# Fitting a nanobody to the helices of a DUF465 protein

A helical glutamine, gripped by two nanobody loops at once, marks the binding site on our target, a DUF465 domain-containing protein from Alteromonadales.

Target sequence: MTIEKHDLLHEFPDHHHTIRHLKMHDNHFAKLFNQYNELDQEVRHIEEGITAKSDEYLETCKKVRVKLKDELFGMIKQTEATL

Starting nanobody (VHH) sequence: QVQLQESGGGLVQAGGSLRLSCAASGNIISDNATGWYRQAPGKERELVAGIFINGATLYADSVKGRFTISRDNAKNTVYLQMNSLKPEDTAVYYCAVITEGRTPKSPGEAYWGQGTQVTVSS

Folding the sequences together gives this model.
Amino acid sequence: MTIEKHDLLHEFPDHHHTIRHLKMHDNHFAKLFNQYNELDQEVRHIEEGITAKSDEYLETCKKVRVKLKDELFGMIKQTEATL
Amino acid sequence: QVQLQESGGGLVQAGGSLRLSCAASGNIISDNATGWYRQAPGKERELVAGIFINGATLYADSVKGRFTISRDNAKNTVYLQMNSLKPEDTAVYYCAVITEGRTPKSPGEAYWGQGTQVTVSS
Repeated sequence: MTIEKHDLLHEFPDHHHTIRHLKMHDNHFAKLFNQYNELDQEVRHIEEGITAKSDEYLETCKKVRVKLKDELFGMIKQTEATL
Repeated sequence: QVQLQESGGGLVQAGGSLRLSCAASGNIISDNATGWYRQAPGKERELVAGIFINGATLYADSVKGRFTISRDNAKNTVYLQMNSLKPEDTAVYYCAVITEGRTPKSPGEAYWGQGTQVTVSS
């Protein structure tokens, strides 16, 4: 019954310095980061039964979460490649 | 200051279609989430459709399959195509540009339009 957290620090354990750097210095990254975390919280609330939504709505939220994660990871890798 | 102007509302028969537009006075659509919301008399404002920063879309269950949200970053405009309209869709429709990385579901600090009336007669 445990709902798994998908926050970015758990998703990218080896990239914490780069994440901190980008959050502080890149407004686009900071917005994407916050949007990912808010969407992850919504998914958890639906799965925990706190918020009632359709299965299709939940699946859409999960797909958007994956797309946000992929974009965030792309920025992380690009930043690390320029060091 | 950013201003949002909705247009395209009006009176339409049930089963009809309308297309709403929301033009922003600044170049703010491309790097912010956006959404369409509605408020019927005596009810709370509710999310109808949203676009995340990455372009992904999300719809209220009540409109899924009938409404389509889109944006044109070059024109700094957000659209809502409304098909198969029902009397229950009657409301004032508002657009919003959601700042600070908030989501369409929880807009928080947002820029809001003044609203456009949609009335669907049976």

Residues are numbered sequentially along each chain, without an antibody numbering scheme. Every structure, gain and loss described here is a computational estimate, and none has been measured.

The glutamine is target Q35. Around it lie the target's polar H28, K31, N34 and E38, while L32, L39, V64 and L68 offer a nonpolar surface. The binder approaches H28 and K31 with CDR1, covers the nonpolar surface with CDR2, and runs CDR3 from N34 toward E42. Each variant is made from the running best, initially the starting design, and compared with it.

## CDR1 and the tip of CDR2

Together, D31N and N54S appear to impair predicted binding severely. Binder D31 in CDR1 forms a salt bridge and a backbone hydrogen bond with target K31, and also hydrogen-bonds to H28. Binder N54 in CDR2 rests against target L68. Asparagine at 31 removes the charge and serine at 54 shortens the reach, but the variant has no reliable modelled placement, and either change could be responsible.

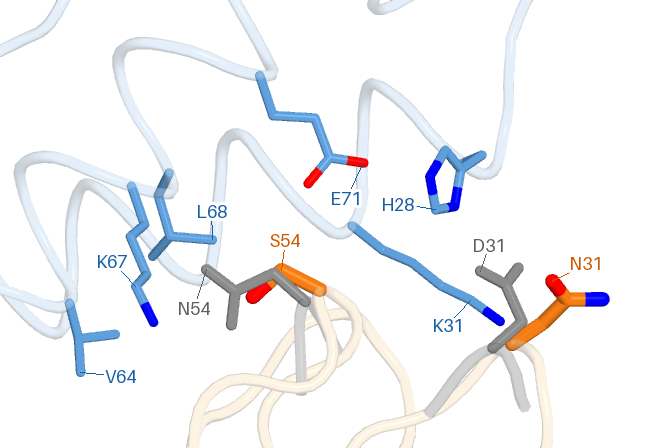
Binder changes D31N and N54S near target H28, K31 and L68, with old side chains gray, new ones orange and target residues blue. Throughout, dashed lines are the polar contacts of just the one model drawn; the text follows the consensus of the predictions, so the two can differ.

In brief, the prediction for F52W is much worse. Binder F52 lays its ring against target Q35, L39 and V64. Tryptophan is also aromatic, yet it yields no dependable complex. A reasonable inference is that this space suits a phenyl ring and cannot easily take a larger one.

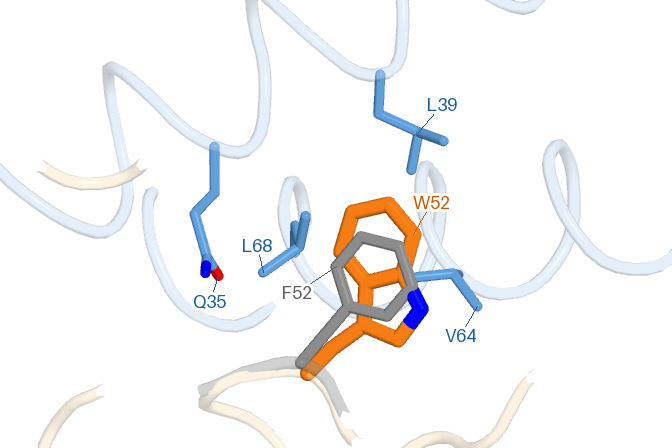
Binder F52W among target Q35, L39, V64 and L68.

Pairing F52R with N54Y has a clear computed consequence for complex formation: a large loss. Arginine brings charge to where binder F52 meets the nonpolar target L39 and V64, and tyrosine adds bulk beside target L68. Burying a charge is usually costly, although the new contacts are uncertain and the two effects cannot be separated.

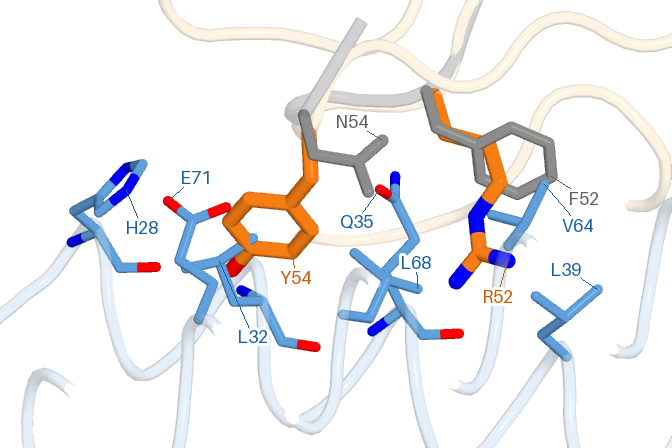
Binder F52R and N54Y, laid onto the earlier pose, near target Q35, L39, V64 and L68.

The I53A variant is one to drop, as it is predicted to bind far worse. Binder I53 nestles against target K31, L32 and Q35 and makes a backbone hydrogen bond to Q35. Alanine could still offer that backbone bond, but the model no longer settles on a placement, which suggests that the branched side chain itself matters.

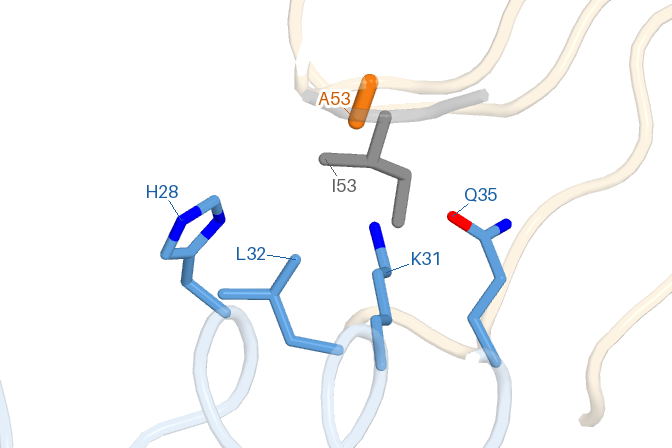
Binder I53A, laid onto the earlier pose, beside target H28, K31, L32 and Q35.

## CDR2 and CDR3 across the helices

In the model, I53E with G101N appears to weaken binding greatly. Glutamate might in principle pair with target K31, but it replaces the nonpolar surface that binder I53 presents to target L32. In CDR3, binder G101 makes backbone hydrogen bonds with target N34 and Q35, a close approach that asparagine could hinder. With no trustworthy structure, both explanations remain open.

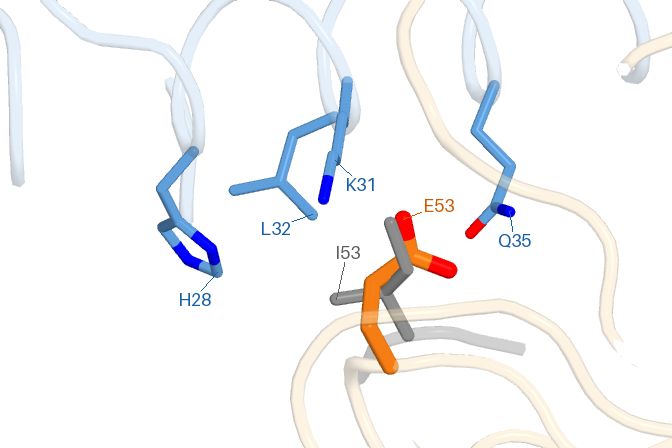
Binder I53E, superimposed on the earlier pose, with target H28, K31, L32 and Q35.

Summed up in a word, the expected binding of L58Y is worse. Binder L58, farther along CDR2, lies against target Y57, T60 and C61. Tyrosine is longer, flatter and more polar, and probably fits this patch less well, though its position cannot be established.

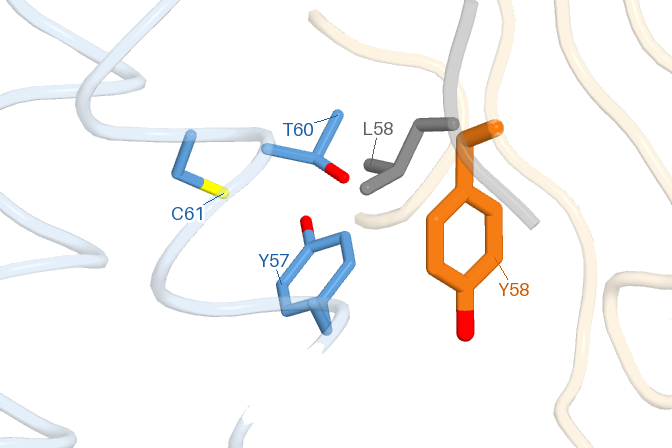
Binder L58Y beside target Y57, T60 and C61.

For I53W combined with R102S, the predicted effect on the complex is a large loss. Binder R102 in CDR3 lies along target E38, forms a salt bridge with it, and makes a backbone hydrogen bond to Q35. Serine cannot supply the salt bridge, while tryptophan at binder position 53 may crowd target K31 and L32. No reliable arrangement emerges to distinguish these possibilities.

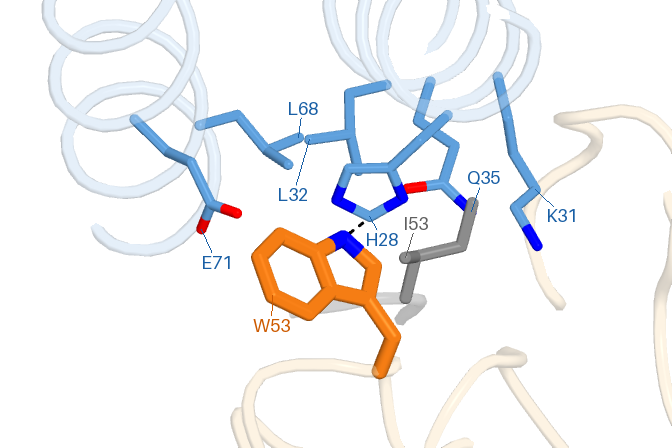
Binder I53W with target H28, K31, L32, Q35, L68 and E71.

The variant carrying L58Y and R102G is set aside, with far weaker computed binding. It alters the contact with target Y57, T60 and C61 and removes the charged partner of target E38, leaving the docking uncertain. Because L58Y alone costs less, R102G probably adds damage of its own, through lost contacts or a more flexible loop.

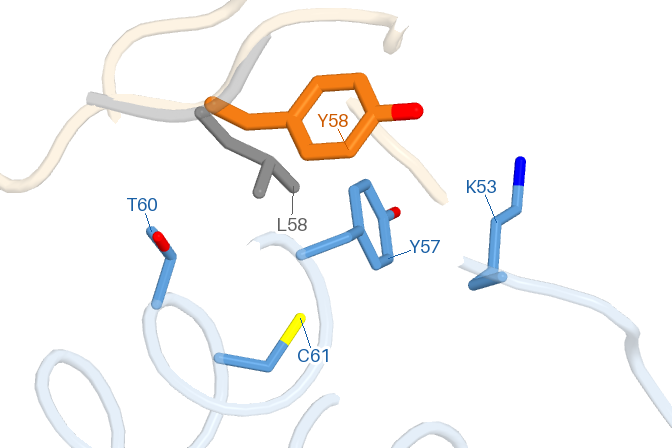
Binder L58Y, laid onto the earlier pose, near target K53, Y57, T60 and C61.

G101A together with R102G appears to reduce predicted affinity sharply. In the running best, these neighbouring binder residues hold CDR3 against target N34, Q35 and E38. The changes shift the glycine along by one position and delete the positive charge. Either could unsettle the loop, and the model cannot place the variant with confidence.

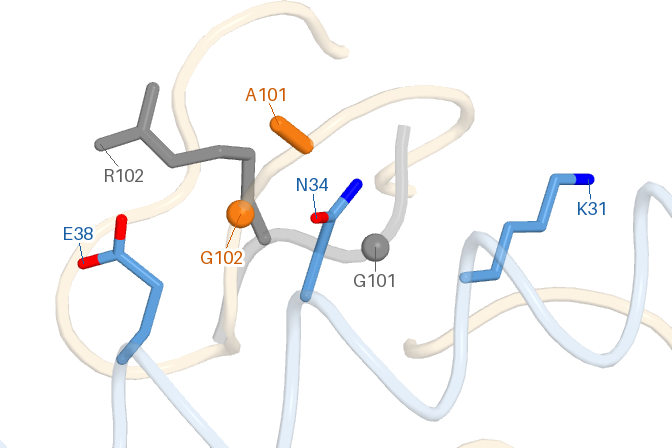
Binder G101A and R102G with target K31, N34 and E38.

For G101T alone, the one-word prediction is worse. The backbone of binder G101 hydrogen-bonds to target N34 and directly to the backbone of target Q35. Although the new geometry is unresolved, such a close fit plausibly favors glycine, which has no side chain to accommodate and allows unusual backbone angles.

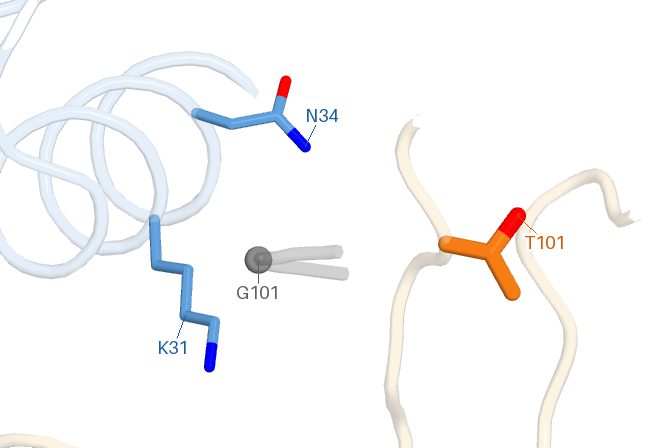
Binder G101T, superimposed on the earlier pose, beside target K31 and N34.

## Small side chains in CDR2 and CDR3

The computed consequence of A56S for complex formation is a large gain. Binder A56 in CDR2 touches target V64, and serine keeps that contact. It stays small while adding a hydroxyl, but no new hydrogen bond to the target appears, so the contacts do not explain the improvement. This variant becomes the running best, and S56 is carried forward.

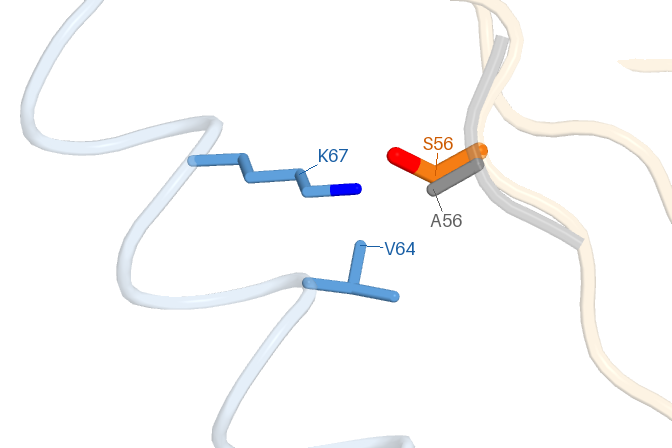
Binder A56S next to target V64 and K67.

The A110S variant is discarded, since it is expected to bind far worse. Binder A110 in CDR3 has no steady contact with the target, yet with serine there the complex loses its well-defined arrangement. An indirect effect on loop shape is possible, but the contacts offer no explanation.

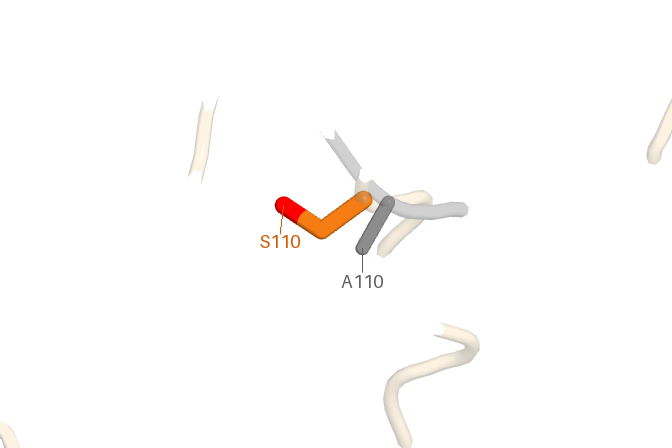
Binder A110S, laid onto the earlier pose, with no target residue close enough to be drawn.

Combining N54S with G101A appears to impair modelled binding greatly. Serine shortens the binder side chain that meets target L68, and alanine adds a methyl group where CDR3 approaches target N34 and Q35. The resulting placement is unreliable. Both changes have appeared in other unfavorable pairs, but neither is isolated.

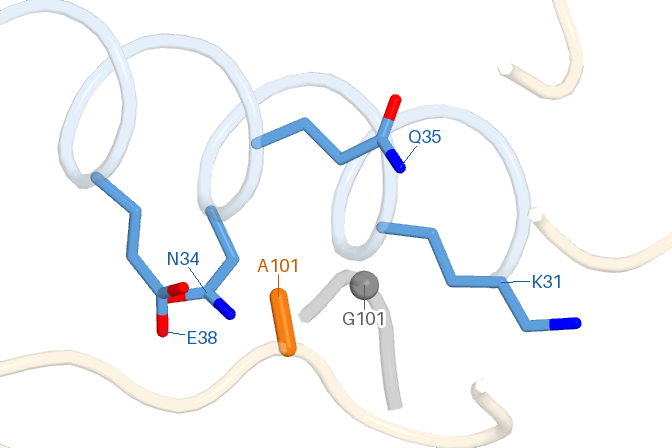
Binder G101A, laid onto the earlier pose, with target K31, N34, Q35 and E38.

## The edge near target E42 and K53

In a word, the prediction for Y59V with K105I is better. Binder position 59 in CDR2 only grazes target Y57, whether it holds tyrosine or valine. Binder K105 in CDR3 lies against target E42 but also near the like charge of target K53. Isoleucine keeps the E42 contact and may relieve that repulsion.

Elsewhere, binder I53 gains contact with target H28, framework residue D61 settles against target S54, and binder T103 adds a hydrogen bond to target E38. Binder G101 loses its bond to target N34. Neither change can be credited alone, and both join S56 in the running best.

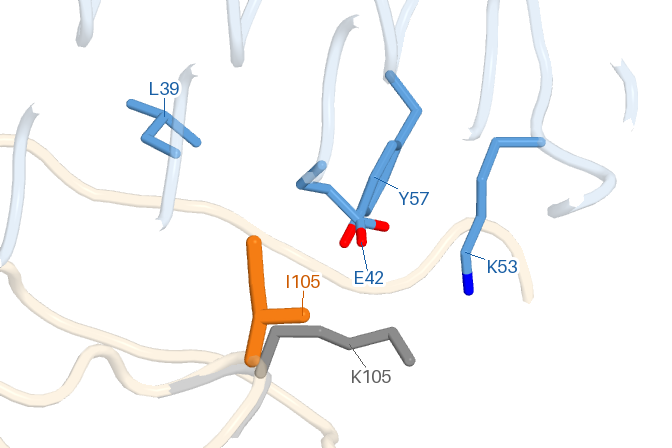
Binder K105I among target L39, E42, K53 and Y57.

## Either side of target Q35

L58R with R102W brings a large predicted loss in complex formation. Arginine puts a charge where binder L58 fits against target Y57, T60 and C61, and tryptophan gives up the salt bridge from binder R102 to target E38. Either mismatch could account for the result, and no convincing bound structure is found.

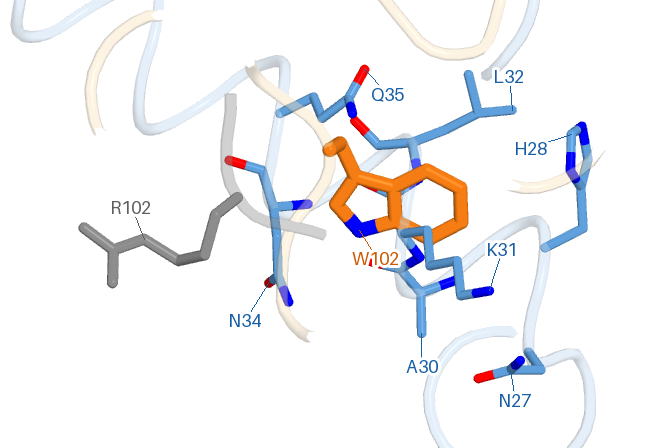
Binder R102W, laid onto the earlier pose, with target residues including H28, K31, N34 and Q35.

The I53R variant is one to drop, with much weaker predicted binding. Binder I53 now contacts target H28, K31, L32 and Q35. Arginine touches and hydrogen-bonds to H28, but loses the other packing and the backbone bond to Q35, and places its charge near K31. Binder D31 also loses its bonds to target H28 and K31, including the salt bridge. A new hydrogen bond seems poor compensation for disrupting this network.

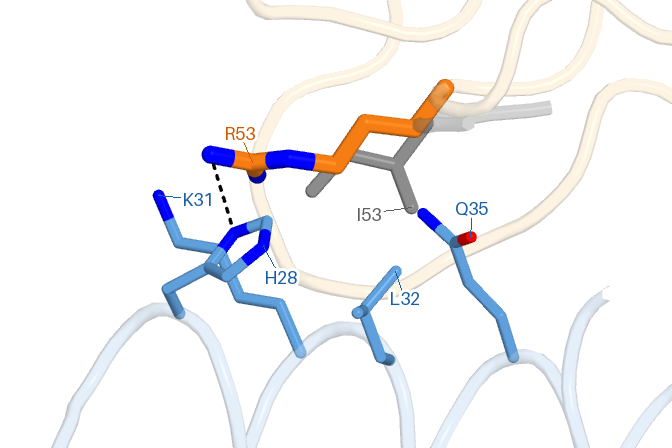
Binder I53R beside target H28, K31, L32 and Q35.

N54Y with R102Y appears to lower computed affinity substantially. In the running best, binder N54 touches target L68 and E71 and hydrogen-bonds to E71. Tyrosine preserves these contacts and reaches target K67 too. Binder Y102, however, only brushes target Q35 and E38, losing the bonds that arginine makes. Framework residue K64 gains a salt bridge to target E56, while binder D31 loses its hold on target H28 and K31. The pattern suggests that the whole binder shifts, although which change drives it is unknown.

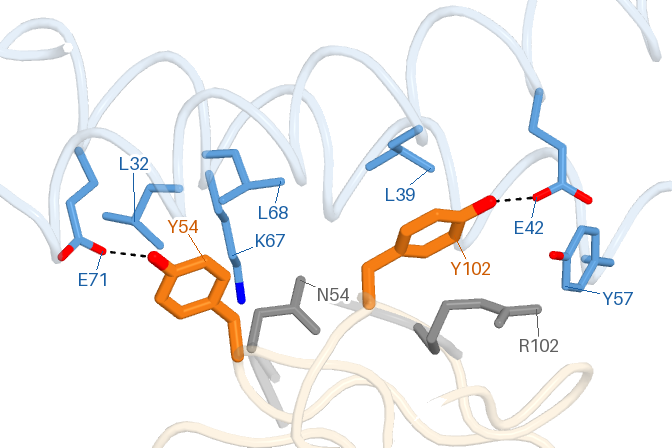
Binder N54Y and R102Y, with the old binder laid onto the new pose, and target residues including L39, E42, K67, L68 and E71.

## What the target wants from a binder

The best design overall carries A56S, Y59V and K105I. It is predicted to bind far better than the starting design, and its interface is modelled with confidence.

Final sequence: QVQLQESGGGLVQAGGSLRLSCAASGNIISDNATGWYRQAPGKERELVAGIFINGSTLVADSVKGRFTISRDNAKNTVYLQMNSLKPEDTAVYYCAVITEGRTPISPGEAYWGQGTQVTVSS

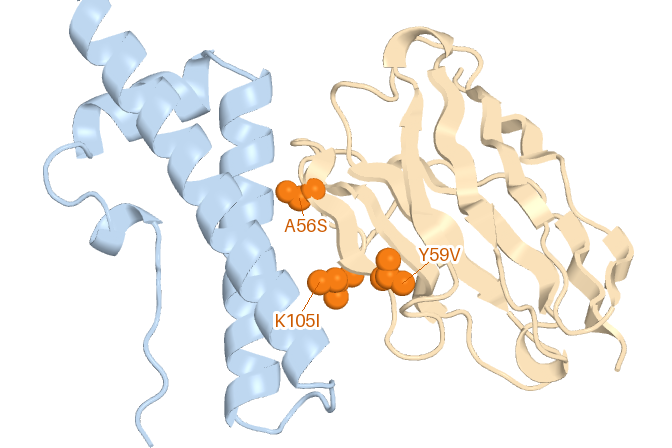
The whole final complex, with the target pale blue, the binder pale orange and the side chains that differ from the start as orange spheres.

The predictions favor closely fitted nonpolar side chains in CDR2: binder F52 against target L39 and V64, binder I53 against target L32 and Q35, and binder L58 against target Y57, T60 and C61. Beside target V64, they prefer serine to alanine at binder position 56.

Around this core, the favored design pairs binder D31 with target K31 and binder R102 with target E38, while binder N54 and D61 hydrogen-bond to target E71 and S54, respectively. Support for these positions is less direct, since none is changed alone. Glycine at binder position 101 appears to let CDR3 meet the target backbone. Isoleucine at 105, near target K53, is favored together with valine at 59.

The predictions argue against enlarging binder F52 or L58, shrinking or charging I53, giving G101 a side chain, or surrendering the salt bridges to target K31 and E38. They also favor keeping alanine at binder position 110, even though it makes no steady contact with the target.